Fitting a Three-Helix Minibinder to a Greasy Helix with a Charged Rim

A ParB/Sulfiredoxin domain-containing protein from the Patescibacteria group presents its binder with a mixed surface. One exposed helix offers a stripe of aliphatic and aromatic side chains, bordered by lysines and an arginine, and nearby loops add more greasy residues, a cysteine and an acid. A partner must bury the stripe, answer the positive charges and still suit the loops. The question in each case below is which side chain does this best at a given position. The structures are all models, and each effect is inferred by comparing how a structure prediction model rates the interfaces; nothing here is measured.

Target sequence: MKLLEVADNEIVTMDDYPIYDLQIGVSDGVILKLYFRIFQKHCADIIARTIILPKELVASAFDKKIKKKFDDFKNNHPQVKYLALDGNHRTTAASLTKSKIPAILFENDNDCKEIQKMNNSAEVFRPHTNNSINECVLELKDHFLKVNQFYTVAEKTKRMVDDMSIDMPQYMRDSFNQK

Starting binder, 73 residues: MSEKERFVERMKEIAERKNDRLLMLIAEIPRDPRISLEDVREIVGDVIEEDLPKFDDDPDIRERTNELKEVLK

Predicted starting complex, target first:
């Protein structure tokens, strides 16, 4: 499996952004804050990796309706290369801190098998449960069929920062808006 | 056994017993050999000092706050 660092405008995120809520224990906002701090220390490349697939591999499984919408999206986003299979919190944190996203590229069944041998953690880096690359592709196809919308990590993060209805700390908004 | 290794072992024990997503994440932070135990205290400290006290009347949050503080001593 290949390890790389990717810009936040090169990756399509799953459409839903974390709701910044205050339910502690399994709180998305607390998890986002931890990843934000990890990226600020420049030590995210082991514990905050995101699984990504090549866009061509995923697009080959789209039906004609979703494929047309993705093709229109690609025409407006020539830099997009990958779709993320996970990592909504850690990719958002990378974007907020203007960091590259540490990523694991999934291209084949062996990549899926190799990751399953790693330590199990719900949020940092965890074995993916899919046994094959086709299962990963189907998961993404089913997701995008449901949400019917594509955003880069950068676009999703900007939507969150601009949304004043969510309780995002000002220091995160400031970090994103720095020049 | 180093202090950092003891922390990881203790955190994993508590995280598995509680099946707690936050504690699982915290246990994984020092997997990076560049992250010291003091770095972990800095990363987690804002959550303990700023976010968790907002929910002081929630018994589950109070318990998790106390467990984090105890392990980070």
């Amino acid at each position: 499996m290949k390890l790389l660092e990717v810009a936040d405008n090169e990756i399509v995120t799953m459409d839903d952004y974390p709701i910044y809520d205050l339910q502690i224990g399994v709180s998305d906002g607390v998890i986002l804050k931890l990843y934000f701090r990890i990226f600020q220390k420049h030590c995210a490349d082991i514990i905050a990796r995101t699984i990504i697939l090549p866009k061509e591999l995923v697009a080959s499984a789209f039906d004609k309706k979703i494929k047309k919408k993705f093709d229109d999206f690609k025409n407006n986003h020539p830099q997009v290369k990958y779709l993320a299979l996970d990592g909504n919190h850690r990719t958002t944190a990378a974007s907020l801190t203007k960091s590259k996203i540490p990523a694991i590229l999934f291209e084949n069944d062996n990549d899926c098998k190799e990751i399953q041998k790693m330590n199990n953690s719900a949020e940092v880096f965890r074995p993916h449960t899919n046994n094959s690359i086709n299962e990963c592709v189907l998961e993404l196809k089913d997701h995008f069929l449901k949400v019917n919308q594509f955003y880069t990590v950068a676009e999703k993060t900007k939507r969150m920062v601009d949304d004043m209805s969510i309780d995002m700390p000002q220091y995160m908004r400031d970090s994103f808006n720095q020049k | 056994m180093s202090e950092k290794e003891r922390f990881v072992e203790r955190m994993k024990e508590i995280a598995e017993r509680k099946n707690d997503r936050l504690l699982m994440l915290i246990a994984e932070i020092p997997r990076d050999p560049r992250i010291s135990l003091e770095d972990v205290r800095e990363i987690v400290g804002d959550v303990i000092e700023e976010d968790l006290p907002k929910f002081d009347d929630d018994p589950d949050i109070r318990e998790r706050t106390n467990e984090l503080k105890e392990v980070l001593k």

In the starting model, helix 2 of the binder lays Leu22, Leu25, Ile26 and Ile29 along the target's greasy stripe, which includes Val30, Ile31, Leu34 and Ile38. Helix 3 carries a row of acids, Asp39, Glu42, Asp46, Glu50 and Asp51, facing target Lys41, Arg37 and Lys33. The loop between these helices meets target Cys43, Asp45 and Ile46, while Phe55, in the loop after helix 3, reaches target Ile24. This design is the first template.

The first mutant carries p.Asp32Gln, in the loop between helices 2 and 3. Asp32 lies against target Ile46 and close to target Asp45, an acid beside an acid. Should the binder carry p.Asp32Gln, its affinity for the target is predicted to rise, and the mutant becomes the template. Gln32 hydrogen-bonds to the backbone of target Ile47 and rests on that residue, while the whole pose shifts a little. Relief of the repulsion between the two acids is a likely reason.

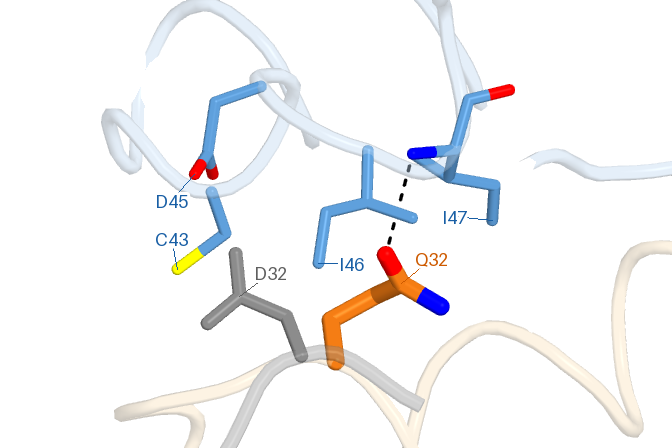
Close-up of p.Asp32Gln near target Cys43, Asp45, Ile46 and Ile47, with the old side chain gray, the new one orange and the target blue. These views use one predicted model apiece and draw its polar contacts as dashes; some don't hold up in repeat predictions, and the text doesn't count them.

The next substitution, p.Asp46Gln, falls in the middle of helix 3, where Asp46 forms a salt bridge with target Arg37. The interface with the target after p.Asp46Gln is predicted to be less stable, so the template stays as it is. Gln46 still touches Arg37 and hydrogen-bonds to it, but it has no charge to set against the arginine, which probably accounts for the loss.

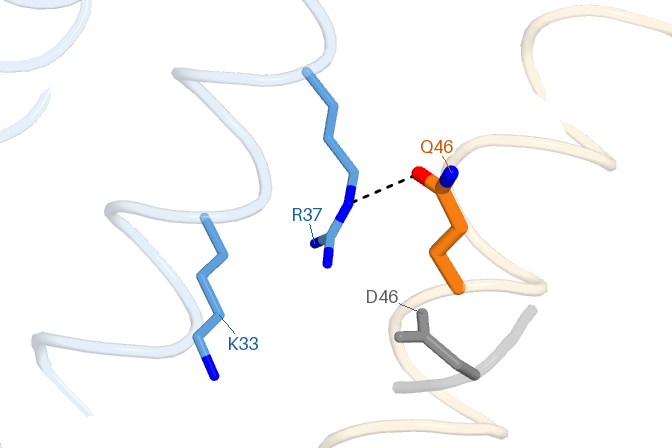
Close-up of p.Asp46Gln beside target Lys33 and Arg37.

Four substitutions come together in the next mutant: p.Met24Gln in helix 2, p.Asp46Glu and p.Ile48Val in helix 3, and p.Asp56Lys in the loop that follows. Met24 lies against target Arg126 and Asp46 pairs with target Arg37; Ile48 and Asp56 have no steady contact with the target. As a variant of the template, this mutant is predicted to be a stronger binder, and all four changes are carried forward. Gln24 now meets target Phe125 and hydrogen-bonds to Arg126, while Glu46 forms salt bridges with both Lys33 and Arg37. The added charge pairing may help, but the four contributions cannot be separated.

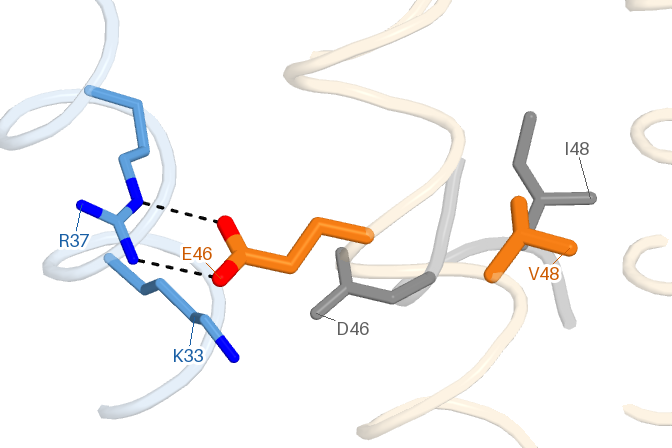
Close-up of p.Asp46Glu and p.Ile48Val, with target Lys33 and Arg37.

The next mutant pairs p.Arg34Ile, in the loop between helices 2 and 3, with p.Lys54Arg at the end of helix 3. Arg34 forms a salt bridge with target Asp45 and hydrogen-bonds to the backbone of target His42; Lys54 only grazes target Leu22. Should the binder carry both, its affinity is predicted to fall steeply, and the template is kept. Ile34 rests on target Cys43, and Arg54 gains a salt bridge with target Asp167. That new pairing does not make up the difference, perhaps because Ile34 leaves Asp45 without a partner.

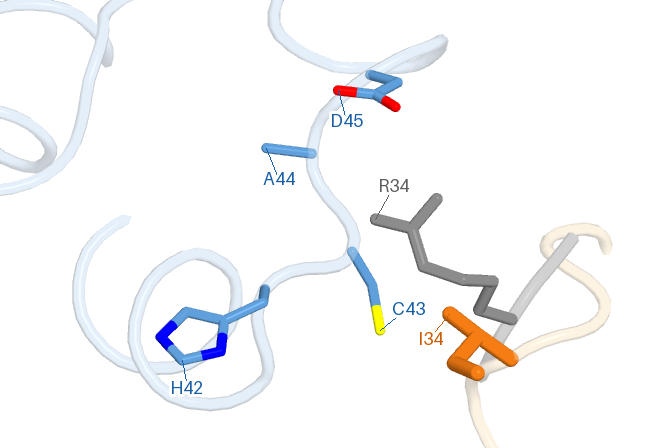
Close-up of p.Arg34Ile, with target His42, Cys43, Ala44 and Asp45.

In the loop after helix 3, p.Phe55Met replaces an aromatic ring that sits against target Gly25 and Val30. The interface with the target after p.Phe55Met is predicted to be less stable, and the template does not change. Met55 touches target Ser27 instead. The flexible thioether chain probably fills this spot less well than the flat, rigid ring.

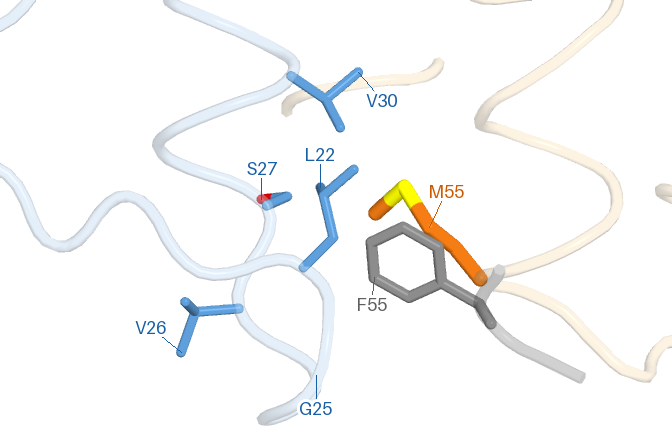
Close-up of p.Phe55Met, with target Gly25, Val26, Ser27 and Val30 among the residues drawn.

The same substitution returns in a double mutant, p.Glu50Lys with p.Phe55Met. Glu50, in helix 3, forms a salt bridge with target Lys33, and Phe55 again covers Gly25 and Val30. As a variant of the template, the double mutant is predicted to be a weaker binder and is set aside. Lys50 has no steady contact with the target, and Met55 meets Val26 and Ser27. Since p.Phe55Met is unfavorable alone, the share owed to Lys50 stays open, though a lysine facing Lys33 is unlikely to help.

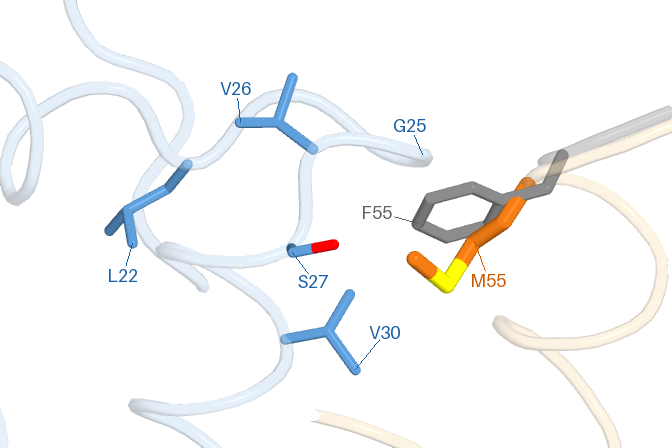
Close-up of p.Phe55Met in the double mutant, with target Gly25, Val26, Ser27 and Val30.

The mutant p.Ile35His changes the loop next to Arg34, where Ile35 lies on target Cys43. Should the binder carry p.Ile35His, its affinity for the target is predicted to fall sharply, so the template stands. His35 keeps the contact with Cys43 and even hydrogen-bonds to its backbone, but Arg34 loses its hydrogen bond to the backbone of His42, and Pro33 comes away from Ile46. A plausible reason is that the polar ring suits this spot less well than a compact greasy chain.

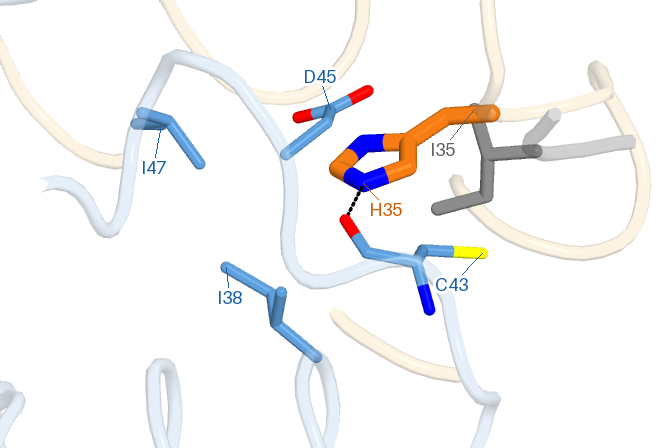
Close-up of p.Ile35His, with target Ile38, Cys43, Asp45 and Ile47.

Another quadruple mutant combines p.Arg21Glu and p.Leu25Asn in helix 2 with p.Glu42Asp and p.Glu46Arg in helix 3. Arg21 pairs with target Asp28; Leu25 is buried among Ile31, Leu34, Tyr35, Ile47 and Phe125; Glu42 pairs with Lys41; Glu46 pairs with Lys33 and Arg37. The interface with the target after these changes is predicted to be far less stable, and none is kept. The model does not settle on a trustworthy arrangement, so new contacts cannot be read. Two of the changes reverse a charge opposite its partner, a likely source of repulsion, but no single substitution can be blamed.

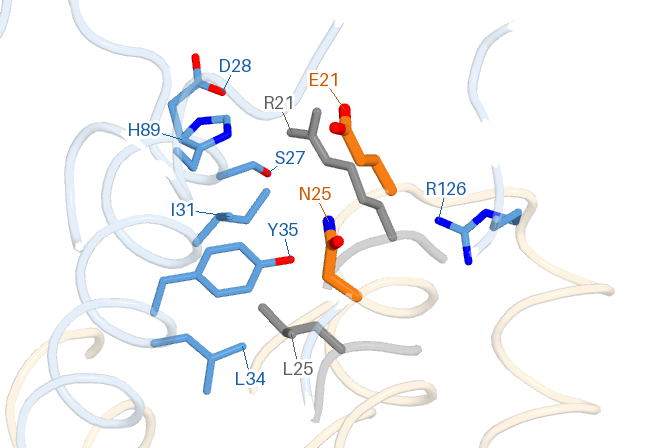
Close-up of p.Arg21Glu and p.Leu25Asn, with target Asp28, Ile31, Leu34, Tyr35 and Arg126 among the residues drawn.

Next, p.Glu28Leu in helix 2 is joined by p.Glu42Phe and p.Glu46Ala in helix 3 and p.Phe55Leu in the loop beyond. Glu28 touches target Ile47 and Phe125, Glu42 pairs with Lys41, Glu46 pairs with Lys33 and Arg37, and Phe55 covers Gly25 and Val30. As a variant of the template, this mutant is predicted to be a weaker binder, and the template remains. Leu28 meets Ala122 and Phe125, Phe42 spreads over Arg37, Gln40 and Lys41, Ala46 hardly reaches its former partners, and Leu55 touches Gly25 and Val26. The new greasy contacts may not repay the lost salt bridges, though the effects remain entangled.

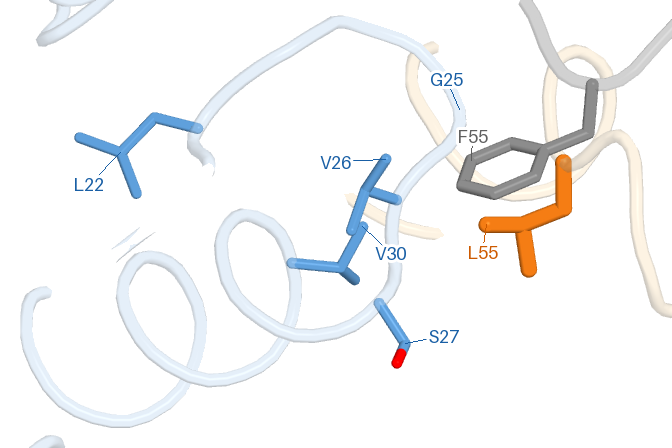
Close-up of p.Phe55Leu, with target Gly25, Val26, Ser27 and Val30 among the residues drawn.

The loop position 32 is revisited with p.Gln32Tyr; Gln32 hydrogen-bonds to the backbone of target Ile47 and rests on that residue. Should the binder carry p.Gln32Tyr, its affinity is predicted to drop steeply, and Gln32 is retained. Tyr32 lies against Ile46 and Ile47 without the hydrogen bond, the pose shifts, and Leu25 and Glu28 both lose Ile47. The ring is probably too bulky for this spot.

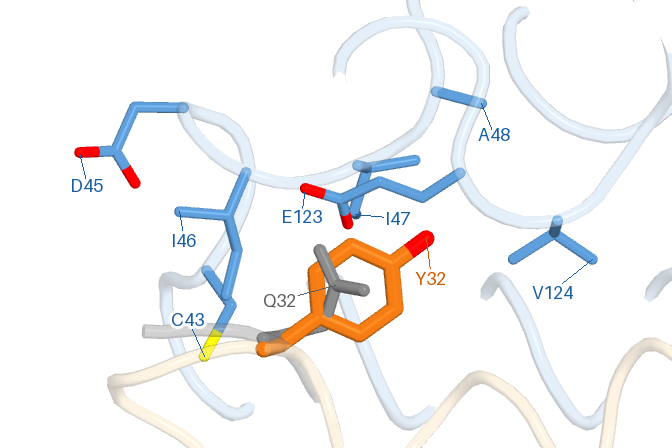
Close-up of p.Gln32Tyr, with target Asp45, Ile46, Ile47 and Val124 among the residues drawn.

The next mutant joins p.Glu16Gly in helix 1 to p.Val44Leu in helix 3. Neither Glu16 nor Val44 has a steady contact with the target. The interface with the target after this pair of changes is predicted to be more stable, and both enter the template. Gly16 still touches nothing on the target and Leu44 only brushes Leu34, so the contacts do not explain the gain, nor can it be assigned to either residue.

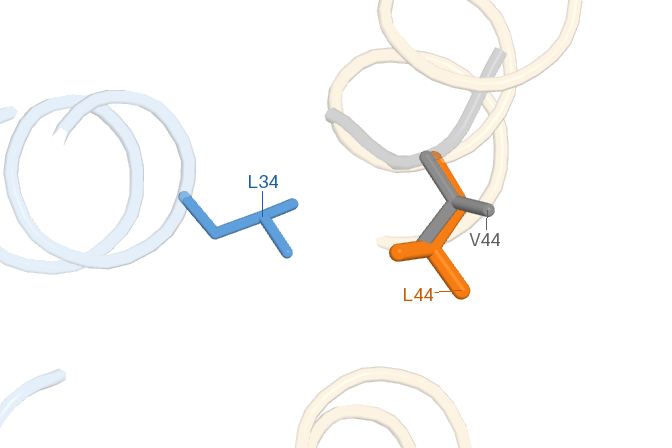
Close-up of p.Val44Leu and target Leu34.

In helix 2, p.Arg31Val replaces an arginine that makes only slight contact with target Ala122. As a variant of the template, p.Arg31Val is predicted to be a weaker binder, and Arg31 stays. Val31 has no steady contact. Elsewhere, Arg21 loses its salt bridge with Asp28 and Gln24 lets go of Phe125 and Arg126. These losses fit the outcome, but the contacts of residue 31 itself do not show why they occur.

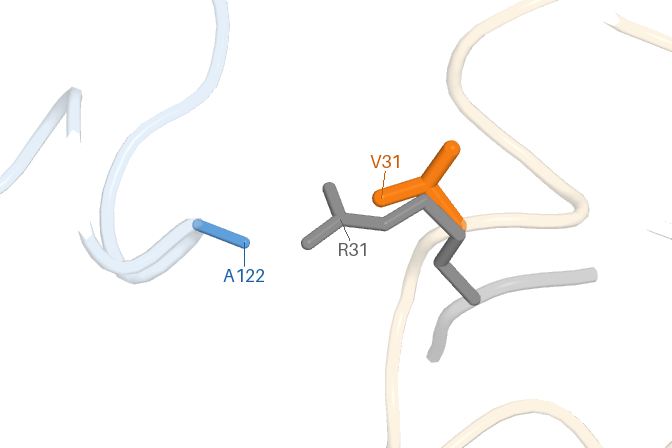
Close-up of p.Arg31Val and target Ala122.

A double mutant then sets p.Arg34Glu, in the loop, beside p.Glu42Pro, in helix 3. Arg34 pairs with target Asp45 and Glu42 with target Lys41. Should the binder carry both, its affinity for the target is predicted to fall severely, and the template holds. No reliable placement emerges, so the new contacts stay unknown. Glutamate would set an acid against Asp45 and proline tends to disrupt a helix; either could contribute.

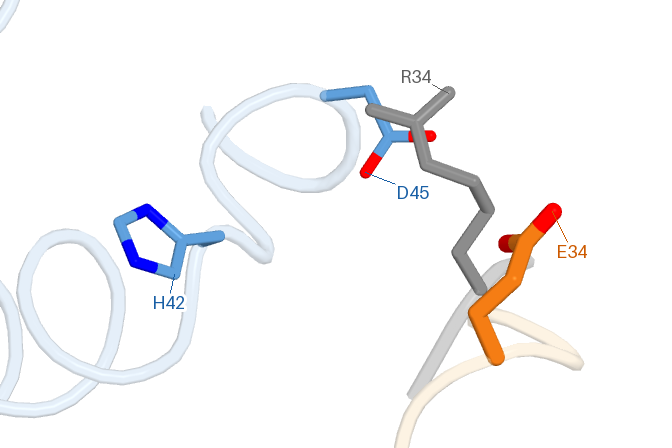
Close-up of p.Arg34Glu, with target His42 and Asp45.

The substitution p.Leu25Ala trims the helix 2 leucine that nestles among target Ile31, Leu34, Tyr35, Ile47 and Phe125. The interface with the target after p.Leu25Ala is predicted to be much less stable, and Leu25 is kept. Ala25 reaches only Phe125. The small methyl group probably leaves much of the greasy surface uncovered.

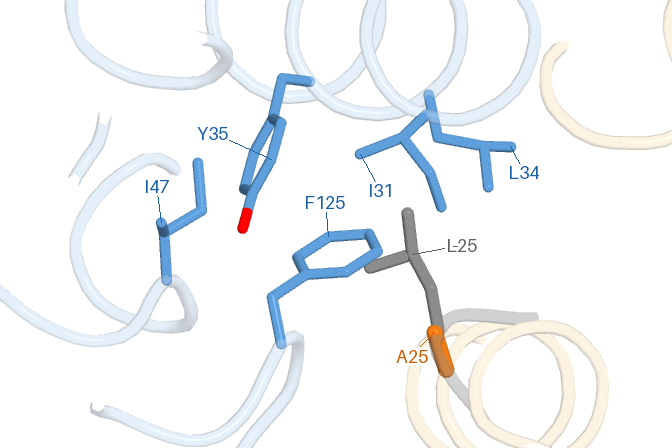
Close-up of p.Leu25Ala, with target Ile31, Leu34, Tyr35, Ile47 and Phe125.

Position 46 in helix 3 is tested once more, by p.Glu46Leu, which removes the residue that pairs with target Lys33 and Arg37. As a variant of the template, p.Glu46Leu is predicted to be a far weaker binder, and it is not adopted. Leu46 rests against Arg37, the pose shifts, and Arg21 loses its salt bridge with Asp28. A greasy chain cannot balance the two positive charges, which is the likeliest reason.

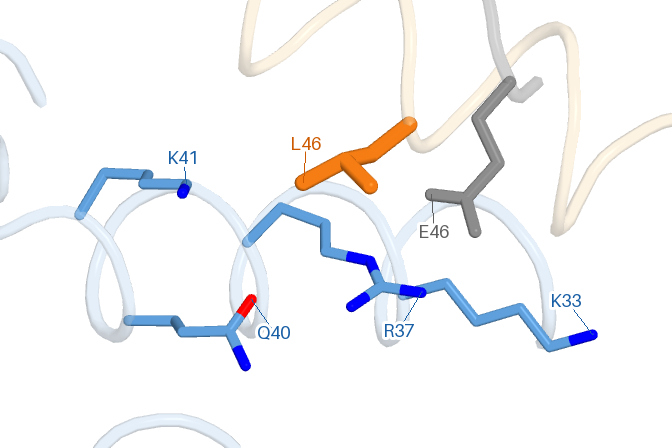
Close-up of p.Glu46Leu, with target Lys33, Arg37, Gln40 and Lys41.

The best design overall is therefore the template that contains p.Glu16Gly and p.Val44Leu along with the five earlier changes, p.Met24Gln, p.Asp32Gln, p.Asp46Glu, p.Ile48Val and p.Asp56Lys. It is predicted to bind far better than the starting design, through a confidently modelled interface.

Final binder: MSEKERFVERMKEIAGRKNDRLLQLIAEIPRQPRISLEDVREILGEVVEEDLPKFKDDPDIRERTNELKEVLK

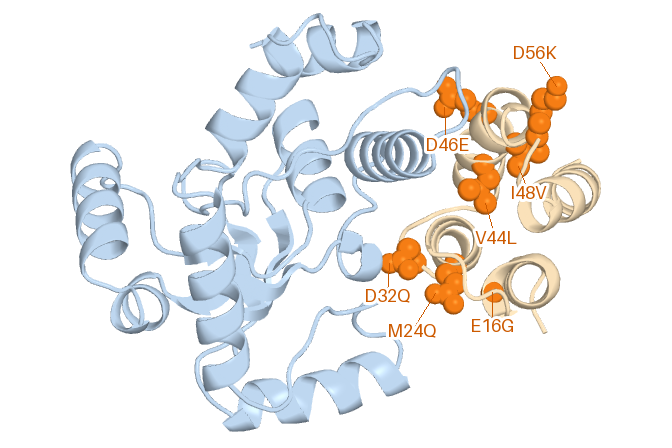
The whole final complex, with the target pale blue, the binder pale orange and the side chains that differ from the start shown as orange spheres.

Taken together, the predictions favor a binder that matches this target's surface patch by patch. Position 25 wants a full-sized greasy side chain: leucine spans the stripe from Ile31 to Phe125, and alanine falls far short. Position 55 favors phenylalanine; methionine is worse on its own, and leucine appears only in a weaker combination. Position 46 needs an acid to face Lys33 and Arg37. Glutamine is worse than aspartate there and leucine far worse than glutamate, while glutamate's advantage over aspartate rests on a mutant with three other changes.

In the loop, position 32 favors glutamine over both an acid near Asp45 and a bulky tyrosine, and position 35 favors isoleucine over histidine. Arginine at position 34 suits Asp45, and both mutants that replace it fare far worse, though each carries a second change. Arg21 opposite Asp28 and Glu42 opposite Lys41 follow the same logic of opposite charges, but they are altered only in combinations. What to avoid is a matching charge beside a charged target residue, a shortened side chain over the greasy stripe, and a greasy residue where a salt bridge is needed. Arg31, and the pair Gly16 and Leu44, add a caution: positions with little or no direct contact can still matter, for reasons the contacts do not reveal.